Scientist: The target is a putative quinol monooxygenase from Desulfosediminicola, possibly just one domain of it, and the binder is a nanobody.

Target sequence: MNTVYVTATVKAKPGMEKSLARELSAVVPKVRSEKGCLRYDLHISTDDVSTFLFYEIWESKEALEAHAKAPTLTTLQEKIADMIVSGEVRTWSEMNILM

Starting nanobody: QVQLQESGGGLVQAGGSLRLSCAASGSNLSKFGMGWYRQAPGKEREFVAGITSDGTTNYADSVKGRFTISRDNAKNTVYLQMNSLKPEDTAVYYCAVGQLFLTANQLRSPSAYGYWGQGTQVTVSS

Predicted structure:
């Protein structure tokens, strides 16, 4: 079972920053209750207040795939499509670092 | 809610052609990536082709040069033109809607997709 780390970045259209923040914030408790969600944290960029980051940890690839199909995420994506100018999603594996 | 309806499948002789369509309803999908996957009996679902919102495409090696994915955003529809069909192409073909702002390479992963169609059967006889 391989834990999957995800970074998801979205940048709001000018004037849509508050609306985007509201929609992103609303899903956080719902996603945190999804099976296999180990972390789901929303951040705002200190350099650019129109840019937001989700930092996510999923217990498996299967959990992430289930999240991708979940109504919470699919509905969010439909709502925010016209609020954003850009975004990026990346997945990561943790590197084992010996102390 | 997004609903996806695949059509255009059927029985065709090897060397023949089919055009699959995937009509979406319930939402405008112009900003989303779209993909086609297929599943043969006893095998895992595999990537066939993907297209980004801006029209950049990616194909599985096994179909390059024979299959073409395209989209018509005005009709909220994605197409798969399948030429030079082989018996190995026999499968149920699924249309899928990807997440916002994915690259063409990211469309190769099943985790990129939130909505899936019911599938349409393609059977290629020798």
């Amino acid at each position: 079972m391989n834990t999957v780390y995800v970074t998801a970045t979205v940048k709001a259209k000018p004037g849509m920053e508050k609306s985007l923040a509201r929609e992103l914030s609303a899903v956080v408790p719902k996603v945190r209750s999804e099976k296999g969600c180990l972390r789901y944290d929303l951040h705002i960029s200190t350099d650019d207040v129109s840019t937001f980051l989700f930092y996510e940890i999923w217990e498996s690839k299967e959990a992430l795939e289930a999240h991708a199909k979940a109504p919470t995420l699919t509905t969010l994506q439909e709502k925010i499509a016209d609020m954003i100018v850009s975004g990026e999603v990346r997945t990561w594996s943790e590197m084992n670092i010996l102390m | 809610q997004v609903q996806l309806q695949e059509s255009g499948g059927g029985l065709v002789q090897a060397g023949g052609s089919l055009r699959l369509s995937c009509a979406a309803s319930g939402s405008n999908l112009s900003k989303f990536g779209m993909g086609w996957y297929r599943q043969a009996p006893g095998k895992e679902r595999e990537f066939v082709a993907g297209i980004t919102s801006d029209g950049t495409t990616n194909y599985a090696d096994s179909v390059k040069g024979r299959f073409t994915i395209s989209r018509d955003n005005a009709k909220n529809t994605v197409y798969l033109q399948m030429n030079s069909l082989k018996p190995e192409d026999t499968a149920v073909y699924y249309c899928a809607v990807g997440q916002l702002f994915l690259t063409a390479n990211q469309l190769r992963s099943p985790s990129a997709y939130g909505y899936w169609g019911q599938g349409t059967q393609v059977t290629v006889s020798s």

Where is the site?

Colleague: It spans helical target residues from K61 to D82, a strand from V85 to R90, and the loop residues K13 and I84. The nanobody meets it through CDR1 and CDR3. Numbering runs sequentially along each chain, without an antibody scheme. Every structure and binding outcome here is predicted, and nothing is measured.

Scientist: Each step is compared with the parent sequence, the best design so far. What does F101Y, in the binder's CDR3, do?

Colleague: The modelled interaction gets weaker. F101 lies against target I84, V85, S86 and G87, where the strand begins, and with tyrosine there is no reliable pose. Only a hydroxyl is added, so this spot may lack room or a hydrogen-bond partner for it. F101 stays.

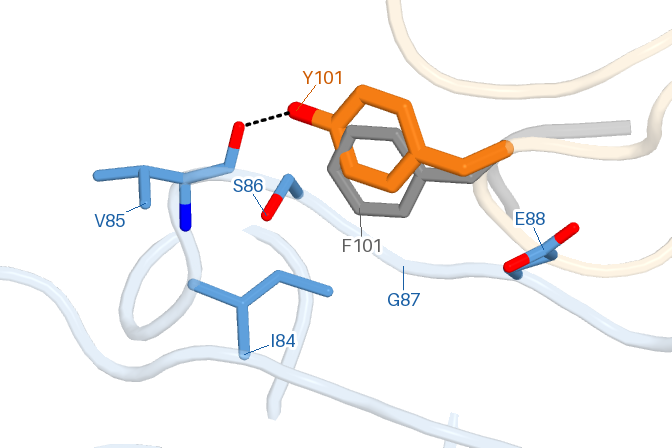
F101Y beside target I84 to E88, with the old side chain gray, the new one orange and target residues blue. Throughout, dashed lines are the polar contacts of just the one model drawn; the text follows the consensus of the predictions, so the two can differ.

Scientist: What about P110L+S111T, further along CDR3?

Colleague: The calculation strongly favors it, and it becomes the parent sequence. Binder P110 only grazes target E65, whereas leucine packs against it. S111 rests on E65 alone, while threonine also reaches target K61 and L64. Elsewhere, binder L102 gains contact with target V89. Added nonpolar surface probably suits L64 and the carbon stems of the charged residues, though neither substitution can take the credit alone.

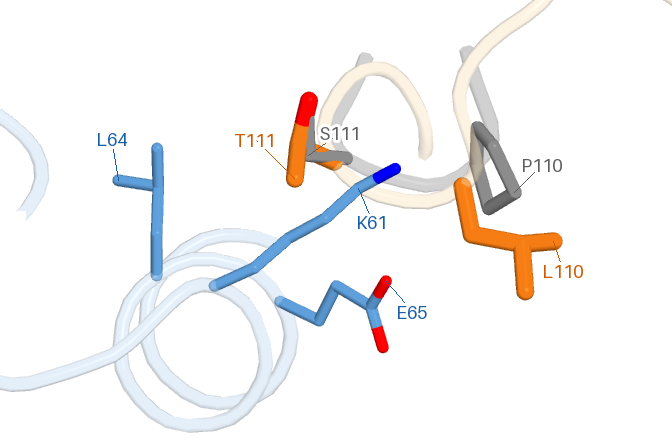
P110L+S111T with target K61, L64 and E65.

Scientist: And F101L+L110Y?

Colleague: That makes the modelled interaction much weaker, so both are dropped. The parent sequence has F101 on target I84, S86 and G87 and L110 on target E65, but the variant cannot be placed with confidence. Leucine may cover the strand less well than a flat ring, or tyrosine may be too bulky by the helix.

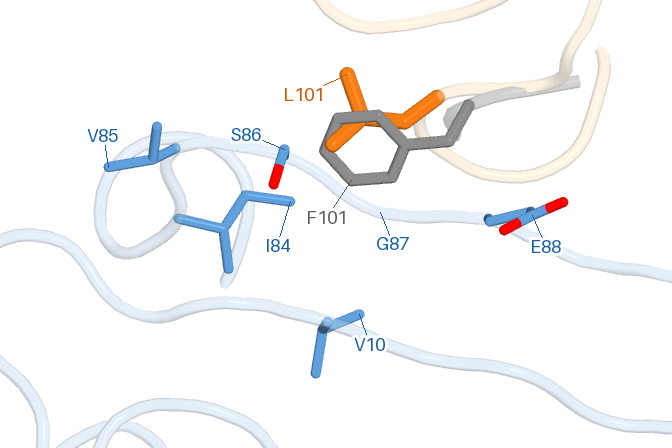
F101L with target V10 and I84 to E88.

Scientist: How does Q99S+L100W fare?

Colleague: It is heavily disfavored by the calculation and is not kept. Binder Q99 leans on target Q77. L100 hydrogen-bonds to Q77 through its backbone and nestles against Q77, I80 and A81. The variant has no dependable pose. Tryptophan could crowd that patch and serine could fall short of Q77, but the two effects cannot be separated.

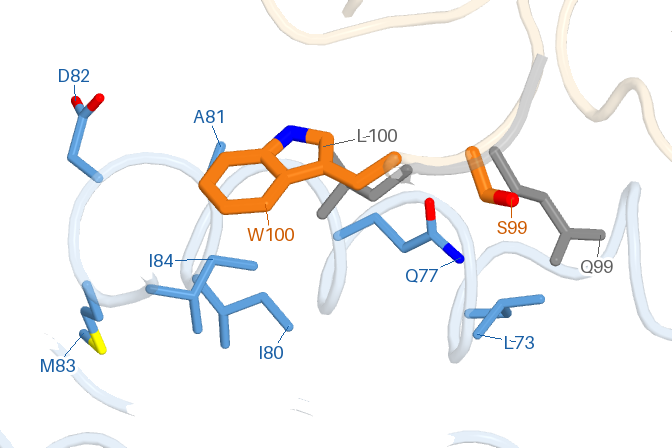
Q99S+L100W laid onto the earlier design's pose, with target L73, Q77 and I80 to I84.

Scientist: What happens with G33S, in CDR1?

Colleague: The modelled interaction is essentially unchanged, and the parent sequence stands. Neither glycine nor serine has a lasting contact with the target. Binder L102 loses target V89 and binder T111 loses target K61, apparently at little cost.

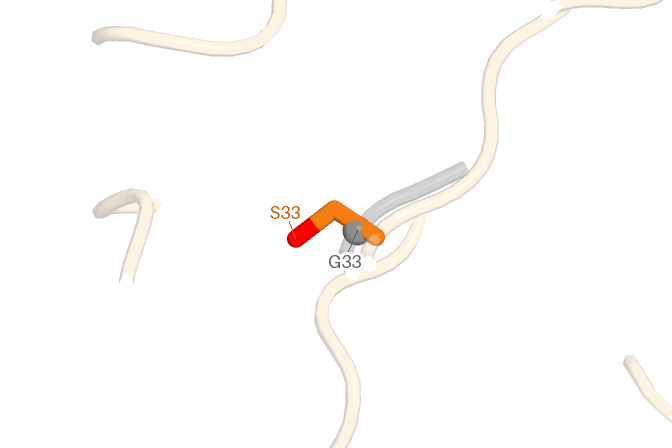
G33S, with no target residue close enough to be drawn.

Scientist: And K31P, in the same loop?

Colleague: The calculation disfavors it by a wide margin. Although binder K31 sits near the like-charged target K13, it forms a salt bridge with target D82, packs on A81 and hydrogen-bonds to the A81 backbone. With proline, no convincing pose emerges. Proline removes the charge and restricts the backbone, and either could matter. K31 remains.

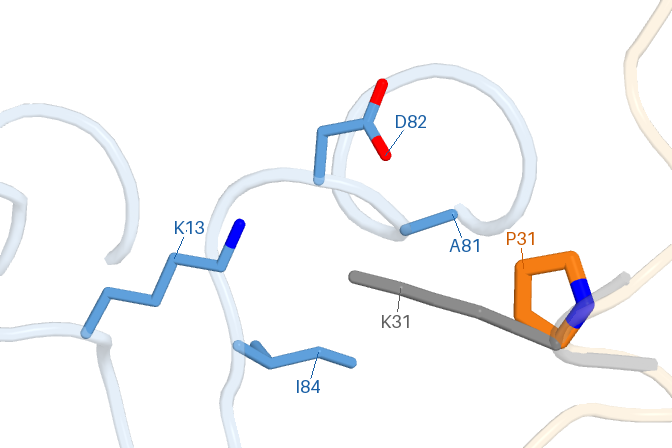
K31P laid onto the earlier design's pose, with target K13, A81, D82 and I84.

Scientist: What does Y115T do, at the end of CDR3?

Colleague: The modelled interaction gets stronger, and this is the new parent sequence. Y115 hydrogen-bonds to and packs against target T74 and E78, while threonine only brushes T74. However, binder V2, in the framework, now packs on E78 and hydrogen-bonds to it through its backbone. Removing the ring plausibly lets the nanobody's N-terminus settle there, so a residue with several contacts can still be worth replacing.

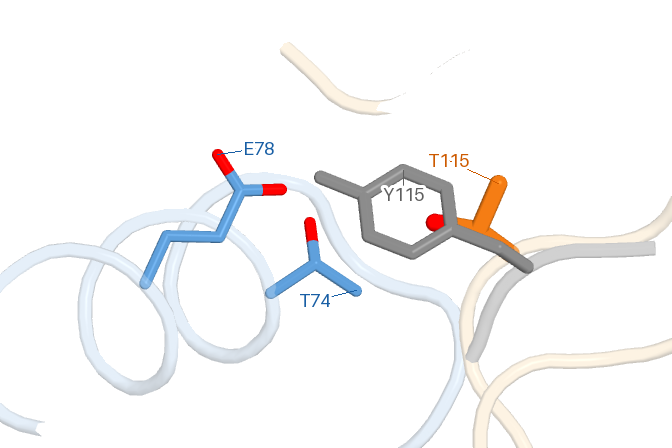
Y115T with target T74 and E78.

Scientist: How about L102A, in CDR3?

Colleague: It makes no appreciable difference to the modelled interaction, so leucine stays. L102 rests on target V89, while alanine has no consistent contact, and binder F101 also loses its touch on target V85. Leucine's contact seems to contribute little.

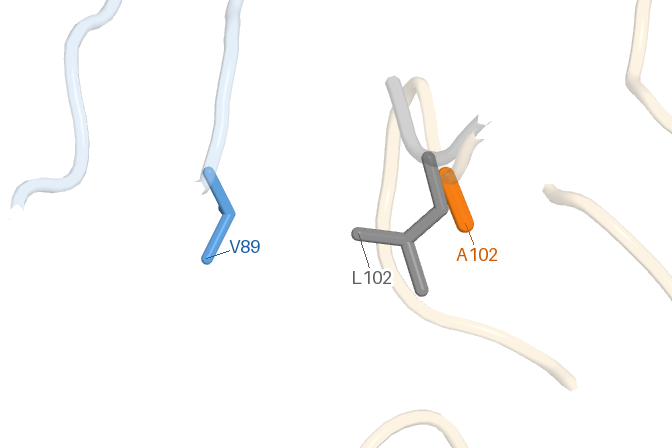
L102A with target V89.

Scientist: And L110K?

Colleague: This one is disfavored by the calculation and is set aside. Binder L110 packs against target E65. Lysine might be expected to pair with that glutamate, but it scarcely reaches it and forms no salt bridge. It appears to give up packing with no electrostatic return.

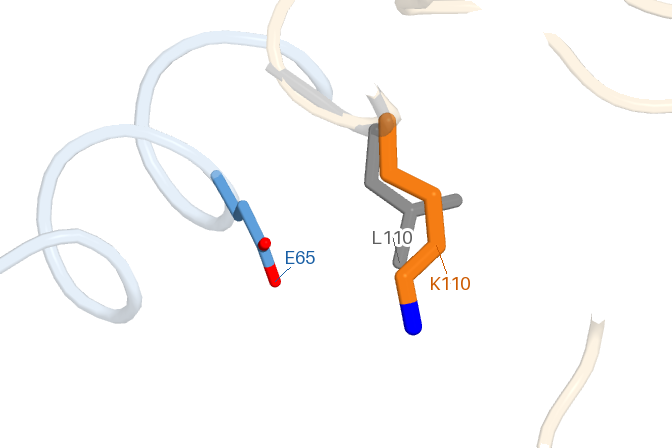
L110K with target E65.

Scientist: What comes of L110E+G114N, both in CDR3?

Colleague: A much weaker modelled interaction, and neither is carried forward. In the parent sequence, L110 lies on target E65, and G114 skims target A68, K69 and T74. The variant's placement is uncertain. Glutamate may be repelled by E65, and asparagine may not fit where glycine passes the helices, but this step cannot tell us which matters.

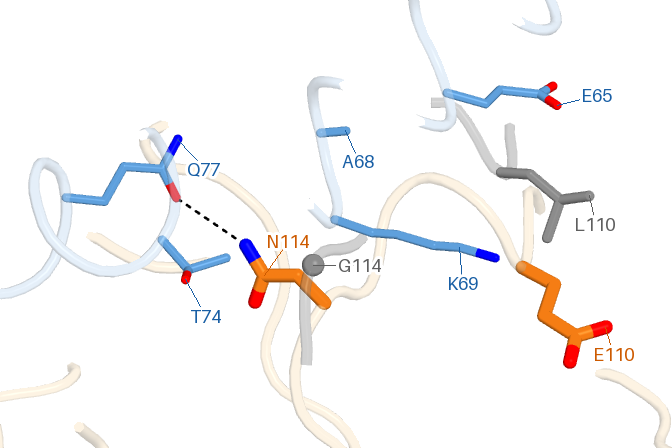
L110E+G114N with target E65, A68, K69, T74 and Q77.

Scientist: What about L102Y?

Colleague: The calculation favors it, so Y102 joins the parent sequence. Tyrosine packs on target V89, as leucine does. Meanwhile binder K31 loses its hydrogen bond to the target A81 backbone, and F101 loses target V85. These contacts don't explain the gain. A broad ring may cover V89 in a way that neither leucine nor alanine can, but that is conjecture.

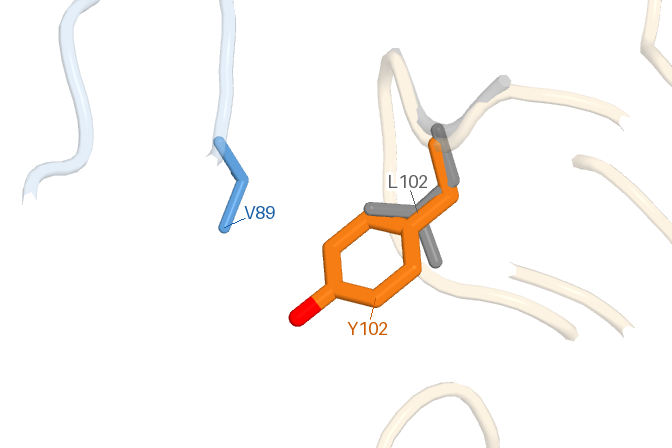
L102Y with target V89.

Scientist: And S27I+L100V, one substitution in CDR1 and one in CDR3?

Colleague: The modelled interaction weakens sharply, and the pair is discarded. Binder S27 hydrogen-bonds to and rests against target E78, and L100 sits on target Q77, I80 and A81. The variant finds no trustworthy pose. Isoleucine lacks serine's hydroxyl, and valine has less reach than leucine, so either could be responsible.

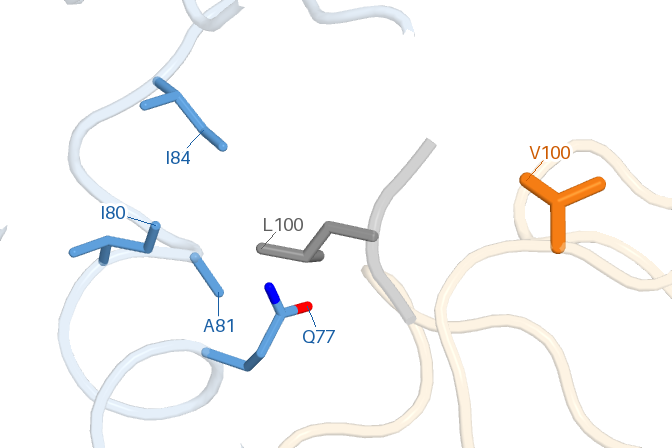
L100V laid onto the earlier design's pose, with target Q77, I80, A81 and I84.

Scientist: What does S27D do?

Colleague: It is strongly disfavored by the calculation, so serine stays. The hydrogen bond and packing with target E78 disappear, and aspartate holds no stable contact in their place. It probably fares poorly because it cannot donate that bond and brings a negative charge toward a glutamate.

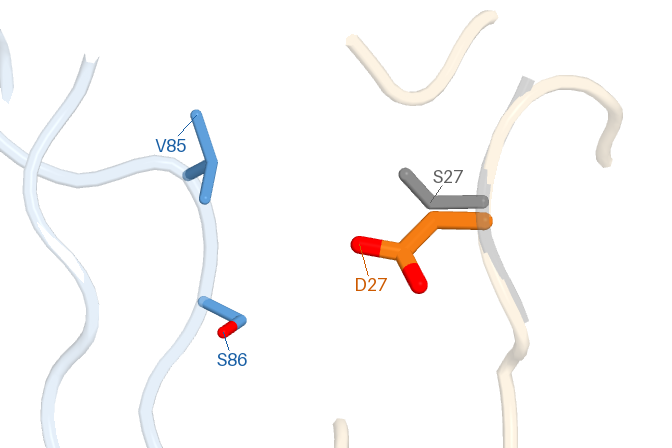
S27D, with the old binder laid onto the new pose and target V85 and S86 drawn.

Scientist: How does G114R turn out?

Colleague: The modelled interaction becomes far weaker, and glycine is retained. G114 makes only glancing contact with target A68, K69 and T74. Arginine packs on T74, hydrogen-bonds to its backbone and forms a salt bridge with target E78. Binder Q99 also gains target A68, while binder F32 loses target A81. The new contacts look attractive and don't account for the result. Perhaps the loop needs glycine's small size or flexibility, which would also fit the variant containing G114N.

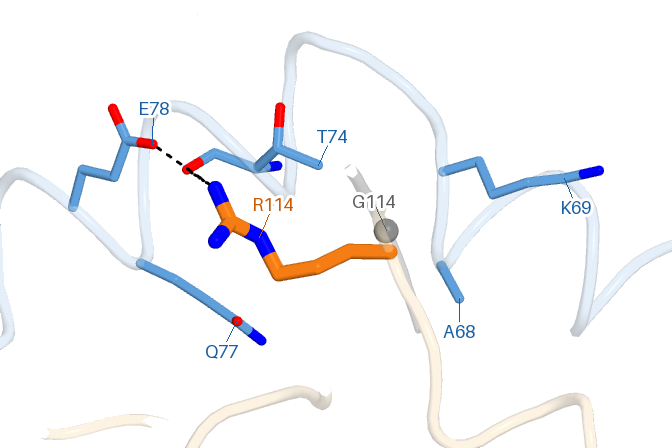
G114R with target A68, K69, T74, Q77 and E78.

Scientist: And L110M+Y113F, in CDR3?

Colleague: The calculation disfavors the pair heavily, leaving the parent sequence as it is. L110 packs on target E65 and Y113 lightly touches target A68 and K69, whereas the variant has no well-defined pose. Both substitutions look conservative, yet one trades a branched side chain for a more flexible one and the other removes a hydroxyl. Their shares of the loss are unknown.

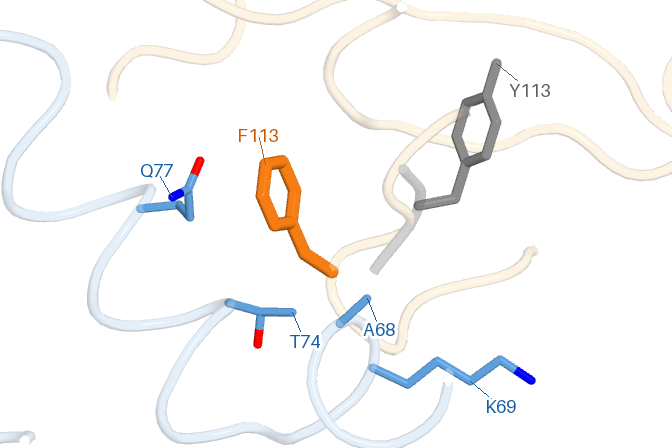
Y113F laid onto the earlier design's pose, with target A68, K69, T74 and Q77.

Scientist: What about Y113L?

Colleague: Here the modelled interaction is much weaker, so Y113 stays. With leucine the binder cannot be positioned reliably. Tyrosine's faint contact with target A68 and K69 hardly explains that. It may instead support the shape of CDR3, possibly using its hydroxyl as well as its ring.

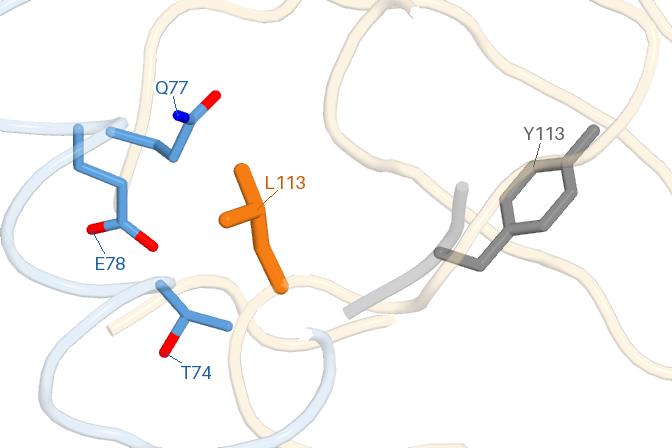
Y113L laid onto the earlier design's pose, with target T74, Q77 and E78.

Scientist: Which design is best overall?

Colleague: The one carrying P110L+S111T+Y115T+L102Y. Its modelled interaction is far stronger than that of the starting nanobody, and its interface is predicted with confidence.

Final nanobody: QVQLQESGGGLVQAGGSLRLSCAASGSNLSKFGMGWYRQAPGKEREFVAGITSDGTTNYADSVKGRFTISRDNAKNTVYLQMNSLKPEDTAVYYCAVGQLFYTANQLRSLTAYGTWGQGTQVTVSS

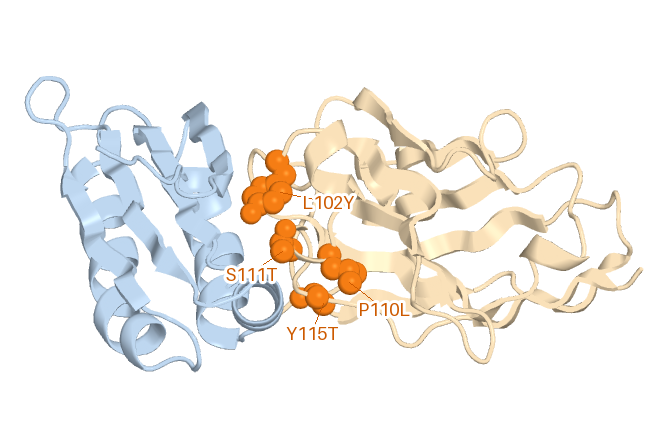
The whole final complex, with the target pale blue, the binder pale orange and side chains that differ from the start as orange spheres.

Scientist: So what does this target want from a binder?

Colleague: The predictions favor nonpolar packing on both helix and strand, with polar contacts alongside. Binder L100 covers target Q77, I80 and A81, supported by F32 and Q99. Along the strand, the preference is for phenylalanine at binder position 101 and tyrosine at 102, with binder Q106 hydrogen-bonding to the target V89 backbone. Uncharged L110 and T111, favored as a pair, cover target K61, L64 and E65.

Target E78 takes hydrogen bonds from binder S27 and the backbones of Q1 and V2, and a small threonine at 115 seems to leave the N-terminus room. Target D82 pairs with binder K31. Binder Y113 and G114 are best kept despite their slight contacts.

The calculation disfavors aspartate at binder position 27, proline at 31, tyrosine at 101, lysine at 110, leucine at 113 and arginine at 114. Resizing L100 also looks risky, though it is only changed in pairs. Placing a positive charge near a target glutamate is not enough here to strengthen the predicted binding.